Edits to a minibinder against an ester cyclase

The target was an ester cyclase from Methanomassiliicoccus luminyensis.

Target sequence: MAGQPPFMTAMHEGATVEEANKMMVLGLFRAFGKGDVSWINDFVSDDYVQHSILGPPPGKEGLKKFFAVLGTAFPDLRIDIQDITAEGDKVFLRARVTGTWNGEWNGKRPNGKSFDIVEFDELRIEDGKIAEHWDALDIVTMMRQLEIPID

Starting binder sequence: MKLTDSEKLRFFAPYFDRLYKVLKNGGNISPFDFRIILKAFEKFMDADDPESFEANKKEFEKTFEEVLEEAEEKLEQ

Structure prediction before any mutation:
Amino acid sequence: MAGQPPFMTAMHEGATVEEANKMMVLGLFRAFGKGDVSWINDFVSDDYVQHSILGPPPGKEGLKKFFAVLGTAFPDLRIDIQDITAEGDKVFLRARVTGTWNGEWNGKRPNGKSFDIVEFDELRIEDGKIAEHWDALDIVTMMRQLEIPID
Amino acid sequence: MKLTDSEKLRFFAPYFDRLYKVLKNGGNISPFDFRIILKAFEKFMDADDPESFEANKKEFEKTFEEVLEEAEEKLEQ
Repeated sequence: MAGQPPFMTAMHEGATVEEANKMMVLGLFRAFGKGDVSWINDFVSDDYVQHSILGPPPGKEGLKKFFAVLGTAFPDLRIDIQDITAEGDKVFLRARVTGTWNGEWNGKRPNGKSFDIVEFDELRIEDGKIAEHWDALDIVTMMRQLEIPID
Repeated sequence: MKLTDSEKLRFFAPYFDRLYKVLKNGGNISPFDFRIILKAFEKFMDADDPESFEANKKEFEKTFEEVLEEAEEKLEQ
């Protein structure tokens, strides 16, 4: 299993708001997909907006439900940041996303297949919390790797 | 007892809030000090057993407090 790079290799220089935002995001991505979603209460804005095609219902509660579903379907889900940068109140990243289908998902029984795909994310940080999120996930490759028909 | 990543992040949250506010308000933290707190945070997040967790938590607390207190004092001058 590929590990995340050390925090030091993702950080460049100086103590700026941008670098602090990257630090926070690096920490948060360790908690994604693990079923315990309580970190959302501390780091996600009450006014949180999600723009993904696979998006949860609106708000923090929708986000919690979304990750709970993913944690059930893919108990070993990992999201490993491979590259990260920040400008102003935005954090941009490319991640490697891996998981094994071992729980019910979308009404279908799991088949034990694994996926290993790329994801791009944009996060807007406001008052030290995630306020807004855009993503693009390689869903076609994921479906093929899981042997789920695309039709 | 091993803390989850969410529990560790909850412990980190008030320190991050202070860090964010210092930097947002034009405060200065040297590149060296920032690397020290980043390293302490990484060690705290990576702790896998109760003994290393408690040691790393104490180091995290001391390191963040020292860096943040200094920066906050300078910002208030």

All structures and binding outcomes here were computed, and none was measured in an assay.

Under F12L, in the binder's first helix, predicted affinity for the target went down. The phenylalanine had rested against target M23 and F43, whereas leucine made no lasting contact, and binder F16 traded target A20 and G128 for M23. Leucine was probably too short to fill the ring's place. The starting sequence remained the working design.

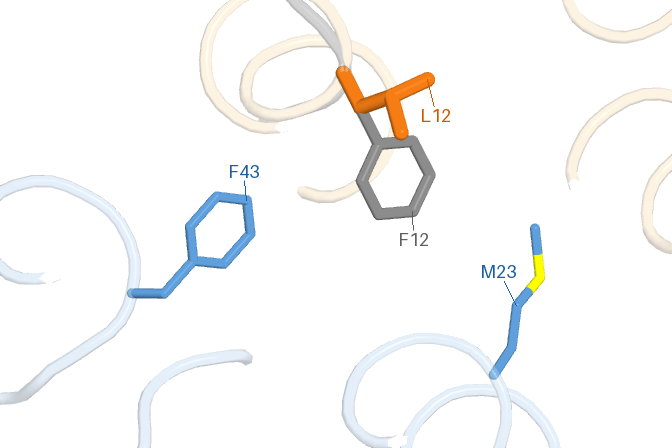
F12L beside target M23 and F43, with the old side chain in gray, the new one in orange and target residues in blue. Dashes in these pictures mark polar contacts in a single prediction; the text follows the consensus of the predictions, so the two can differ.

Given L9F and L19V, both in the first helix, the binder was expected to bind far worse. Binder L9 had sat among target G27, L28, W39 and F43, and binder L19 against target A20. The candidate could not be placed reliably on the target, so there were no new contacts to compare, and neither edit could be blamed alone.

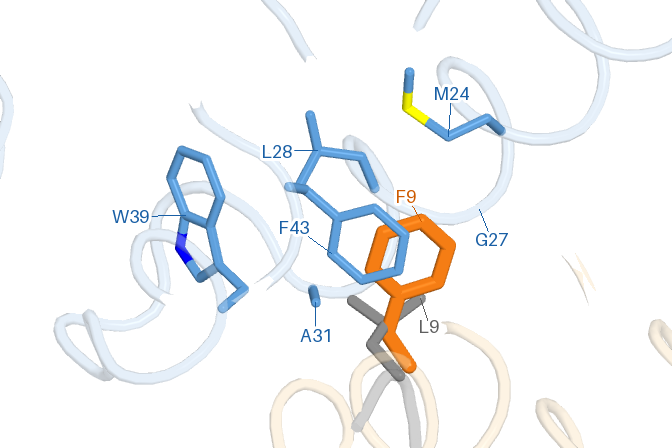
L9F among target M24, G27, L28, A31, W39 and F43.

With L9F and F64M, the modelled association seemed to deteriorate sharply. Binder F9 still met target G27, L28 and F43, but reached M24 instead of W39. In the binder's third helix, M64 lost the phenylalanine's contact with target M23. Both candidates containing L9F had fared badly, suggesting that a rigid ring fitted this hydrophobic patch less well than leucine, although neither isolated the edit.

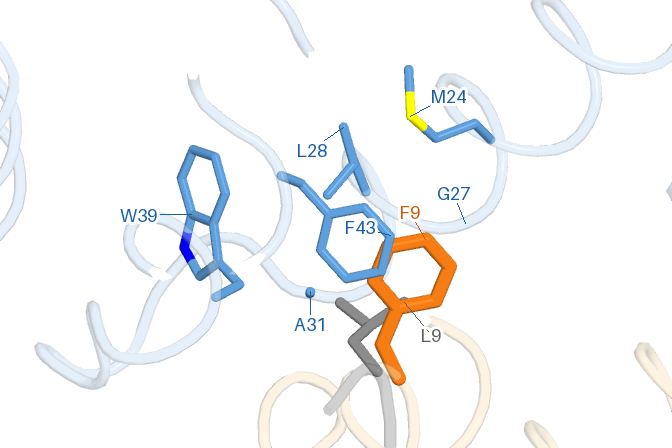
L9F with target M24, G27, L28, W39 and F43 around it.

With E42P in place, the target was predicted to be engaged far less well than by the working design. In the second helix, binder E42 had lain against target P6 and F7 and hydrogen bonded to the F7 backbone. No dependable bound arrangement emerged with proline. Lacking a backbone amide hydrogen, it may have disturbed the helix as well as removing those contacts.

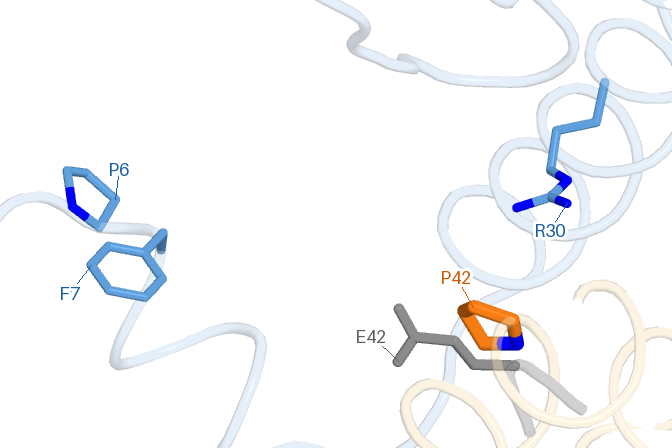
E42P near target P6, F7 and R30.

In the L9R and F16V variant, computed recognition of the target was much poorer, and the binder's placement was uncertain. Binder L9 had occupied the patch around target L28 and W39, while binder F16, further along the first helix, had covered target A20, M24 and G128. Burying a charged arginine among nonpolar groups would plausibly be costly, but its effect could not be separated from that of the valine.

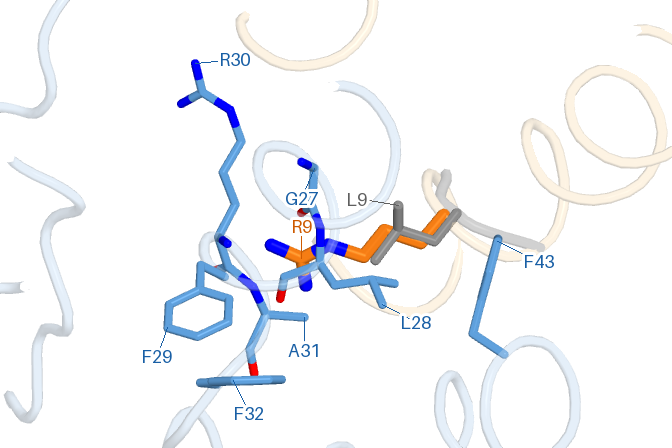
L9R, overlaid on the working design's pose, with target G27, L28, A31 and F43.

A13E with E42L probably impaired binding, by a large predicted margin. In the first helix, binder A13 had fitted against target D42 and F43. Glutamate kept the F43 contact but brought its negative charge close to that of D42. Binder L42 gave up target P6 and F7 and only grazed R30. Charge repulsion and a looser second helix could both have contributed.

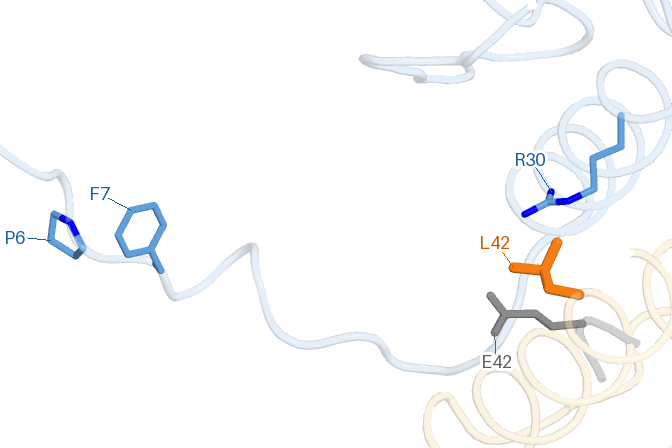
E42L alongside target P6, F7 and R30.

Under L19M, computed affinity fell. Methionine touched target A20 just as leucine had, while the hydrogen bond from binder E42 to the target F7 backbone disappeared elsewhere. The local contacts did not explain the decline.

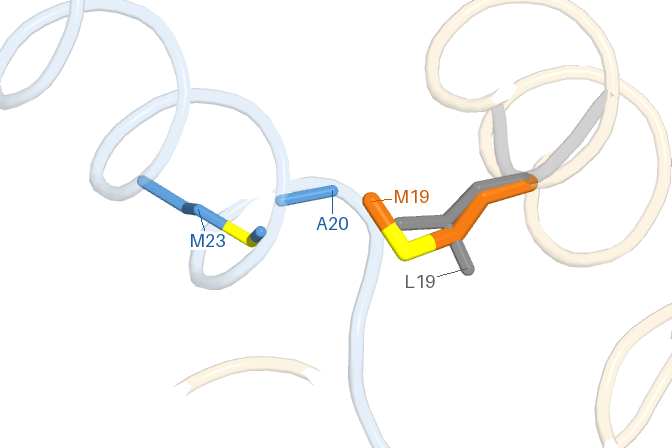
L19M next to target A20 and M23.

Given F16L and F41S, the binder was predicted to bind worse. Binder L16 touched target F43 in place of A20, M24 and G128. In the second helix, binder F41 had spanned target F7, M23 and G27, of which serine kept only F7. The salt bridge from binder D5 to target K34 also went. New hydrogen bonds from binder S6 to target S38 and the W39 backbone apparently did not make up for the reduced nonpolar coverage.

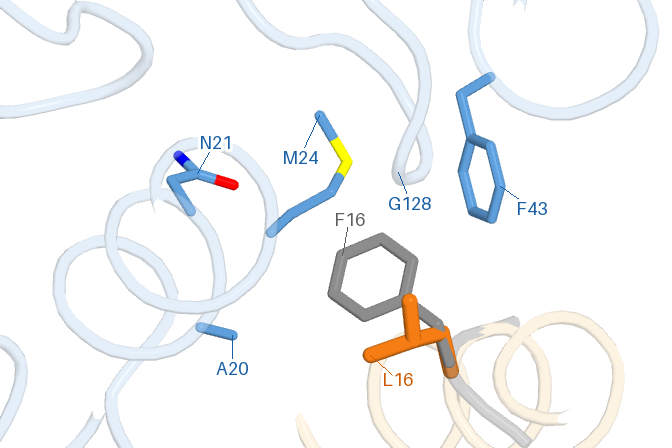
F16L with target A20, N21, M24, F43 and G128.

With F12Y, the modelled association seemed to weaken greatly. Tyrosine held neither target M23 nor F43, binder F16 left target A20 and G128, and binder D5 lost its salt bridge to target K34. The added hydroxyl may have been too bulky or too polar for the site. Together with F12L, this suggested a close fit around phenylalanine.

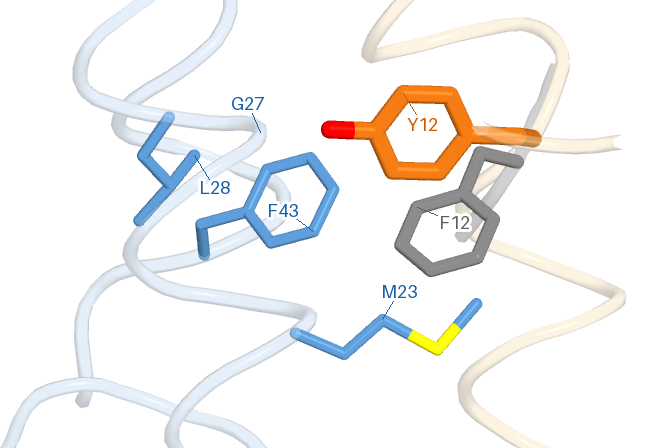
F12Y among target M23, G27, L28 and F43.

With L23D in place, predicted engagement of the target was far worse than for the working design. Binder L23, late in the first helix, had leaned on target A15 and T16. Aspartate met T16 and V17 instead, and the binder shifted on the target, with binder F12 losing target M23. A carboxylate, which is costly to strip of water, was probably a poor substitute for the nonpolar contact.

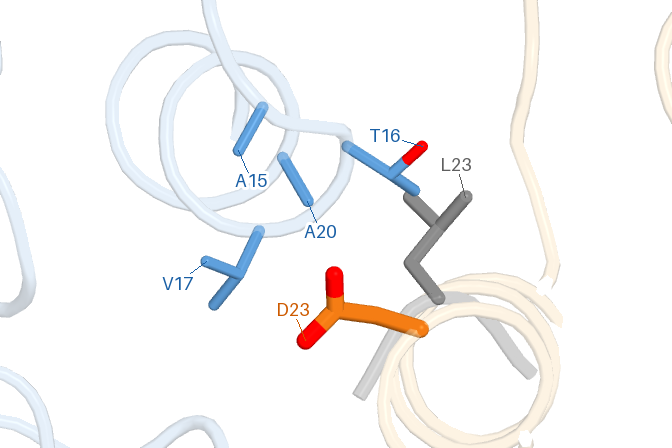
L23D beside target A15, T16, V17 and A20.

In the L9D variant, computed recognition was much poorer. Leucine's contacts with target G27, L28, W39 and F43 gave way to a complex too uncertain to interpret. This candidate isolated binder position 9 and supported the inference that the patch called for a suitably shaped hydrophobic side chain.

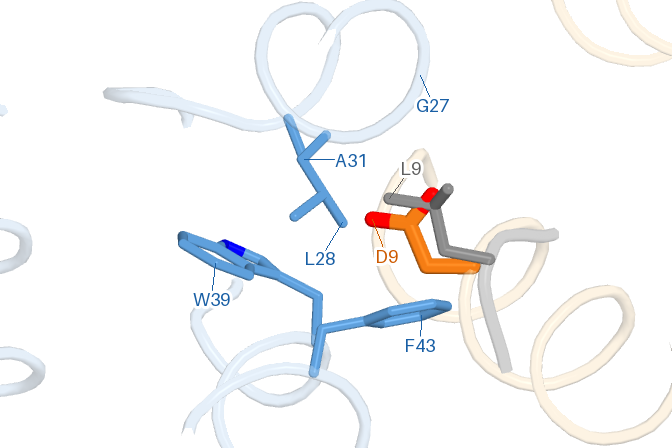
L9D, superimposed on the working design's pose, with target G27, L28, A31, W39 and F43.

R10K probably improved binding, according to the prediction. In the first helix, binder R10 had formed a salt bridge with target D42, which lysine scarcely reached. Elsewhere, binder F16 gained target F43, binder P31 gained target E13, and binder I29 formed a backbone-to-backbone hydrogen bond with target A15. The second helix lost contacts with target M8 and M11 and its hydrogen bond to F7. The benefit may have come from this reseating, since the lysine's own contacts did not explain it. R10K was carried into the working design.

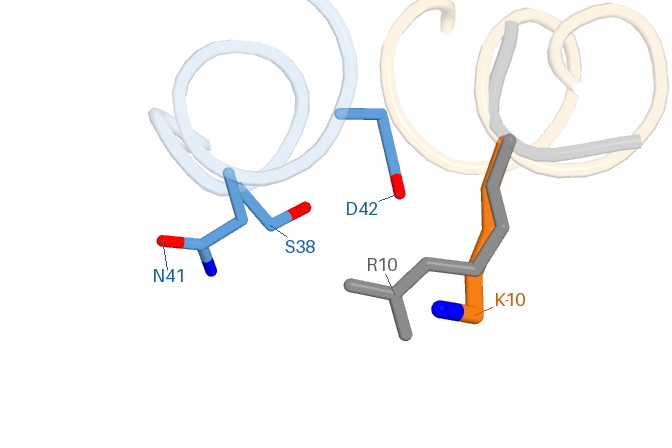
R10K near target S38, N41 and D42.

Under F16L and F41Y, predicted affinity dropped steeply. Binder L16 retained target M24 but lost A20, F43 and G128. Binder Y41 stayed against target M23 and hydrogen bonded to the backbones of M23 and G27, while binder K24 gained a salt bridge to target D127. As in the earlier F16L candidate, added polar contacts did not appear to offset lost packing, though neither edit was tested alone.

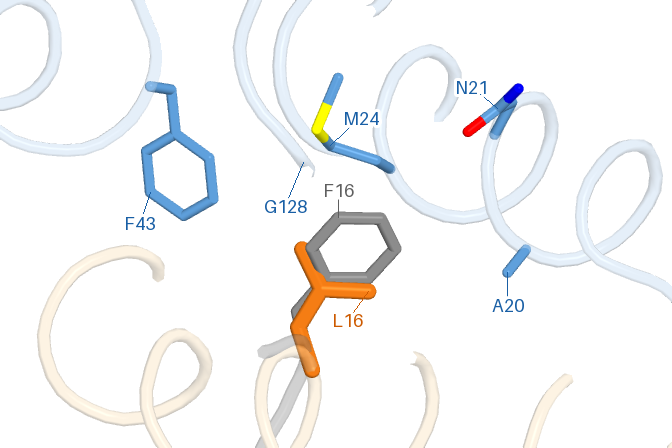
F16L among target A20, N21, M24, F43 and G128.

Given S6G and P31S, the binder was expected to bind better. In the first helix, binder S6 had touched target D36 and W39 and hydrogen bonded to the D36 backbone. In the second, binder P31 had rested on target E13 and G14. Both replacements only brushed the target, but binder K10 now reached target S38 and formed a salt bridge with D42. A smaller residue at 6 or a less constrained one at 31 may have let the helices settle more favorably. Both edits joined R10K in the working design.

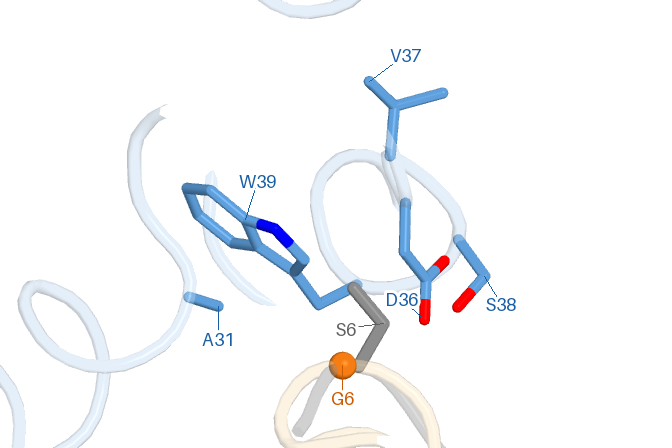
S6G with target A31, D36, V37, S38 and W39.

With N28K, the modelled association seemed to hold. Neither asparagine nor lysine made a persistent target contact from this binder loop position, which probably explained why the added charge mattered little. The edit was not kept.

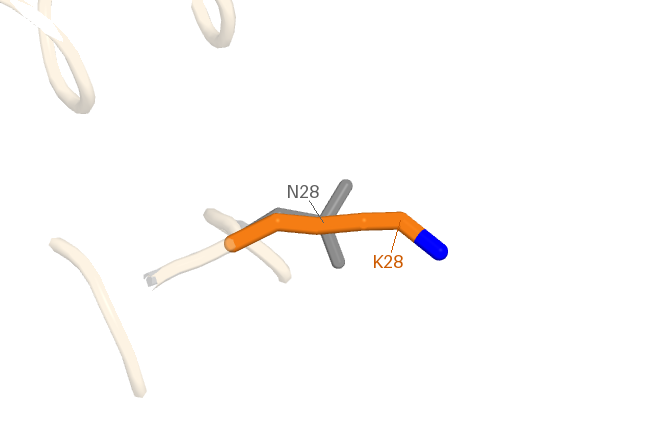
N28K, with no target residue near enough to be drawn.

With F16N in place, the target was predicted to be engaged about as well as by the working design. Asparagine lost target A20, but kept M24 and F43 and hydrogen bonded to the G128 backbone. That bond may have compensated for the smaller nonpolar surface, so an aromatic ring did not appear essential here. The working design retained F16.

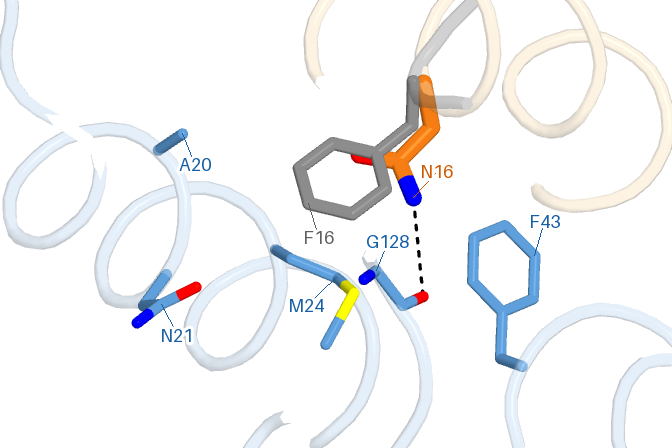
F16N beside target A20, N21, M24, F43 and G128.

In the I37A and D46E variant, computed recognition was essentially unchanged. Both edits lay in the second helix. Binder position 37 only skimmed target M23 with either side chain. Binder D46 had formed a salt bridge with target R30, which glutamate hardly touched, suggesting that this bridge contributed little. Neither edit was carried forward.

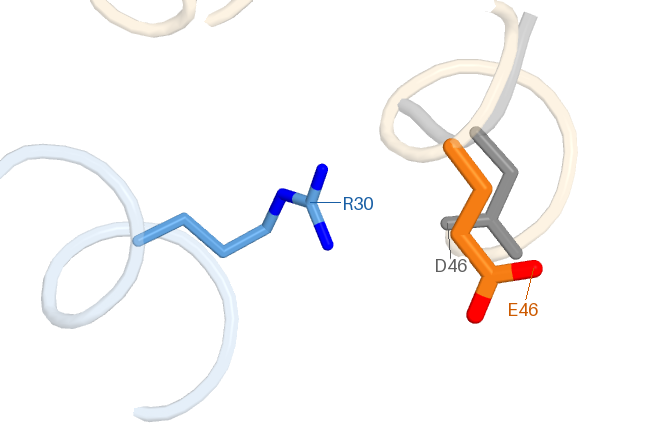
D46E next to target R30.

D5W with F64I probably impaired binding, as modelled. Early in the first helix, tryptophan kept the aspartate's contacts with target R30 and A31 and lay against K34, but could not form the salt bridge. Binder I64 lost the phenylalanine's contact with target M23. Either loss could have accounted for the decline, and the working design stayed as it was.

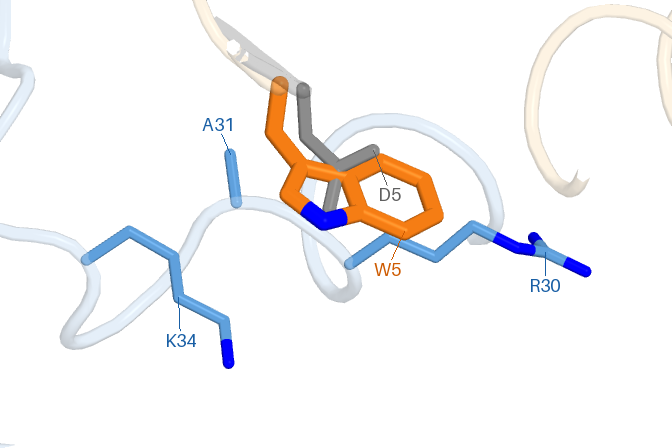
D5W alongside target R30, A31 and K34.

The best design overall carried S6G, R10K and P31S. It was predicted to bind far better than the starting design, and its interface was modelled with confidence.

Final binder sequence: MKLTDGEKLKFFAPYFDRLYKVLKNGGNISSFDFRIILKAFEKFMDADDPESFEANKKEFEKTFEEVLEEAEEKLEQ

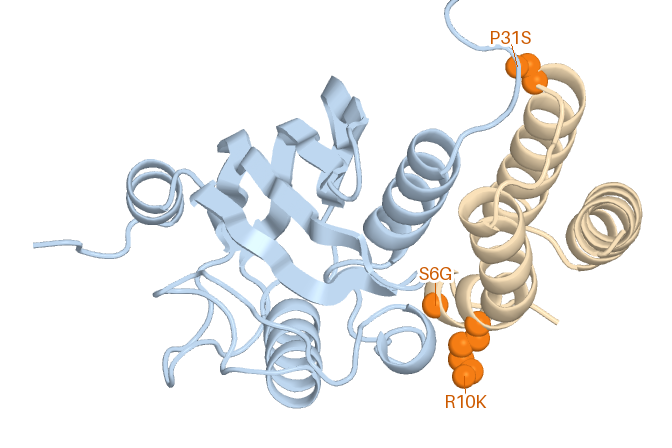
The whole final complex, with the target in pale blue, the binder in pale orange and the side chains that differ from the start as orange spheres.

The predictions favored a closely fitted hydrophobic face on the binder's first helix: leucine at 9 against target G27, L28 and W39, phenylalanine at 12 against target M23 and F43, leucine at 19 against target A20, and leucine at 23 against target A15 and V17. Binder position 16 accepted phenylalanine or asparagine, both of which reached target M24, F43 and G128. A small alanine at binder 13 and phenylalanines at 41 and 64, the latter two on target M23, also appeared useful, although that evidence came only from paired edits.

Around this core, the favored design paired binder D5 with target K34 and binder K10 with target D42, and joined the backbones of binder I29 and target A15 by a hydrogen bond. Glycine at binder 6 and serine at 31 were favored as a pair. On the binder, the predictions argued against aspartate at 9 or 23, leucine or tyrosine at 12, methionine at 19 and proline at 42. Less directly, they discouraged arginine or phenylalanine at 9, leucine at 16, and a negative charge at 13 beside target D42.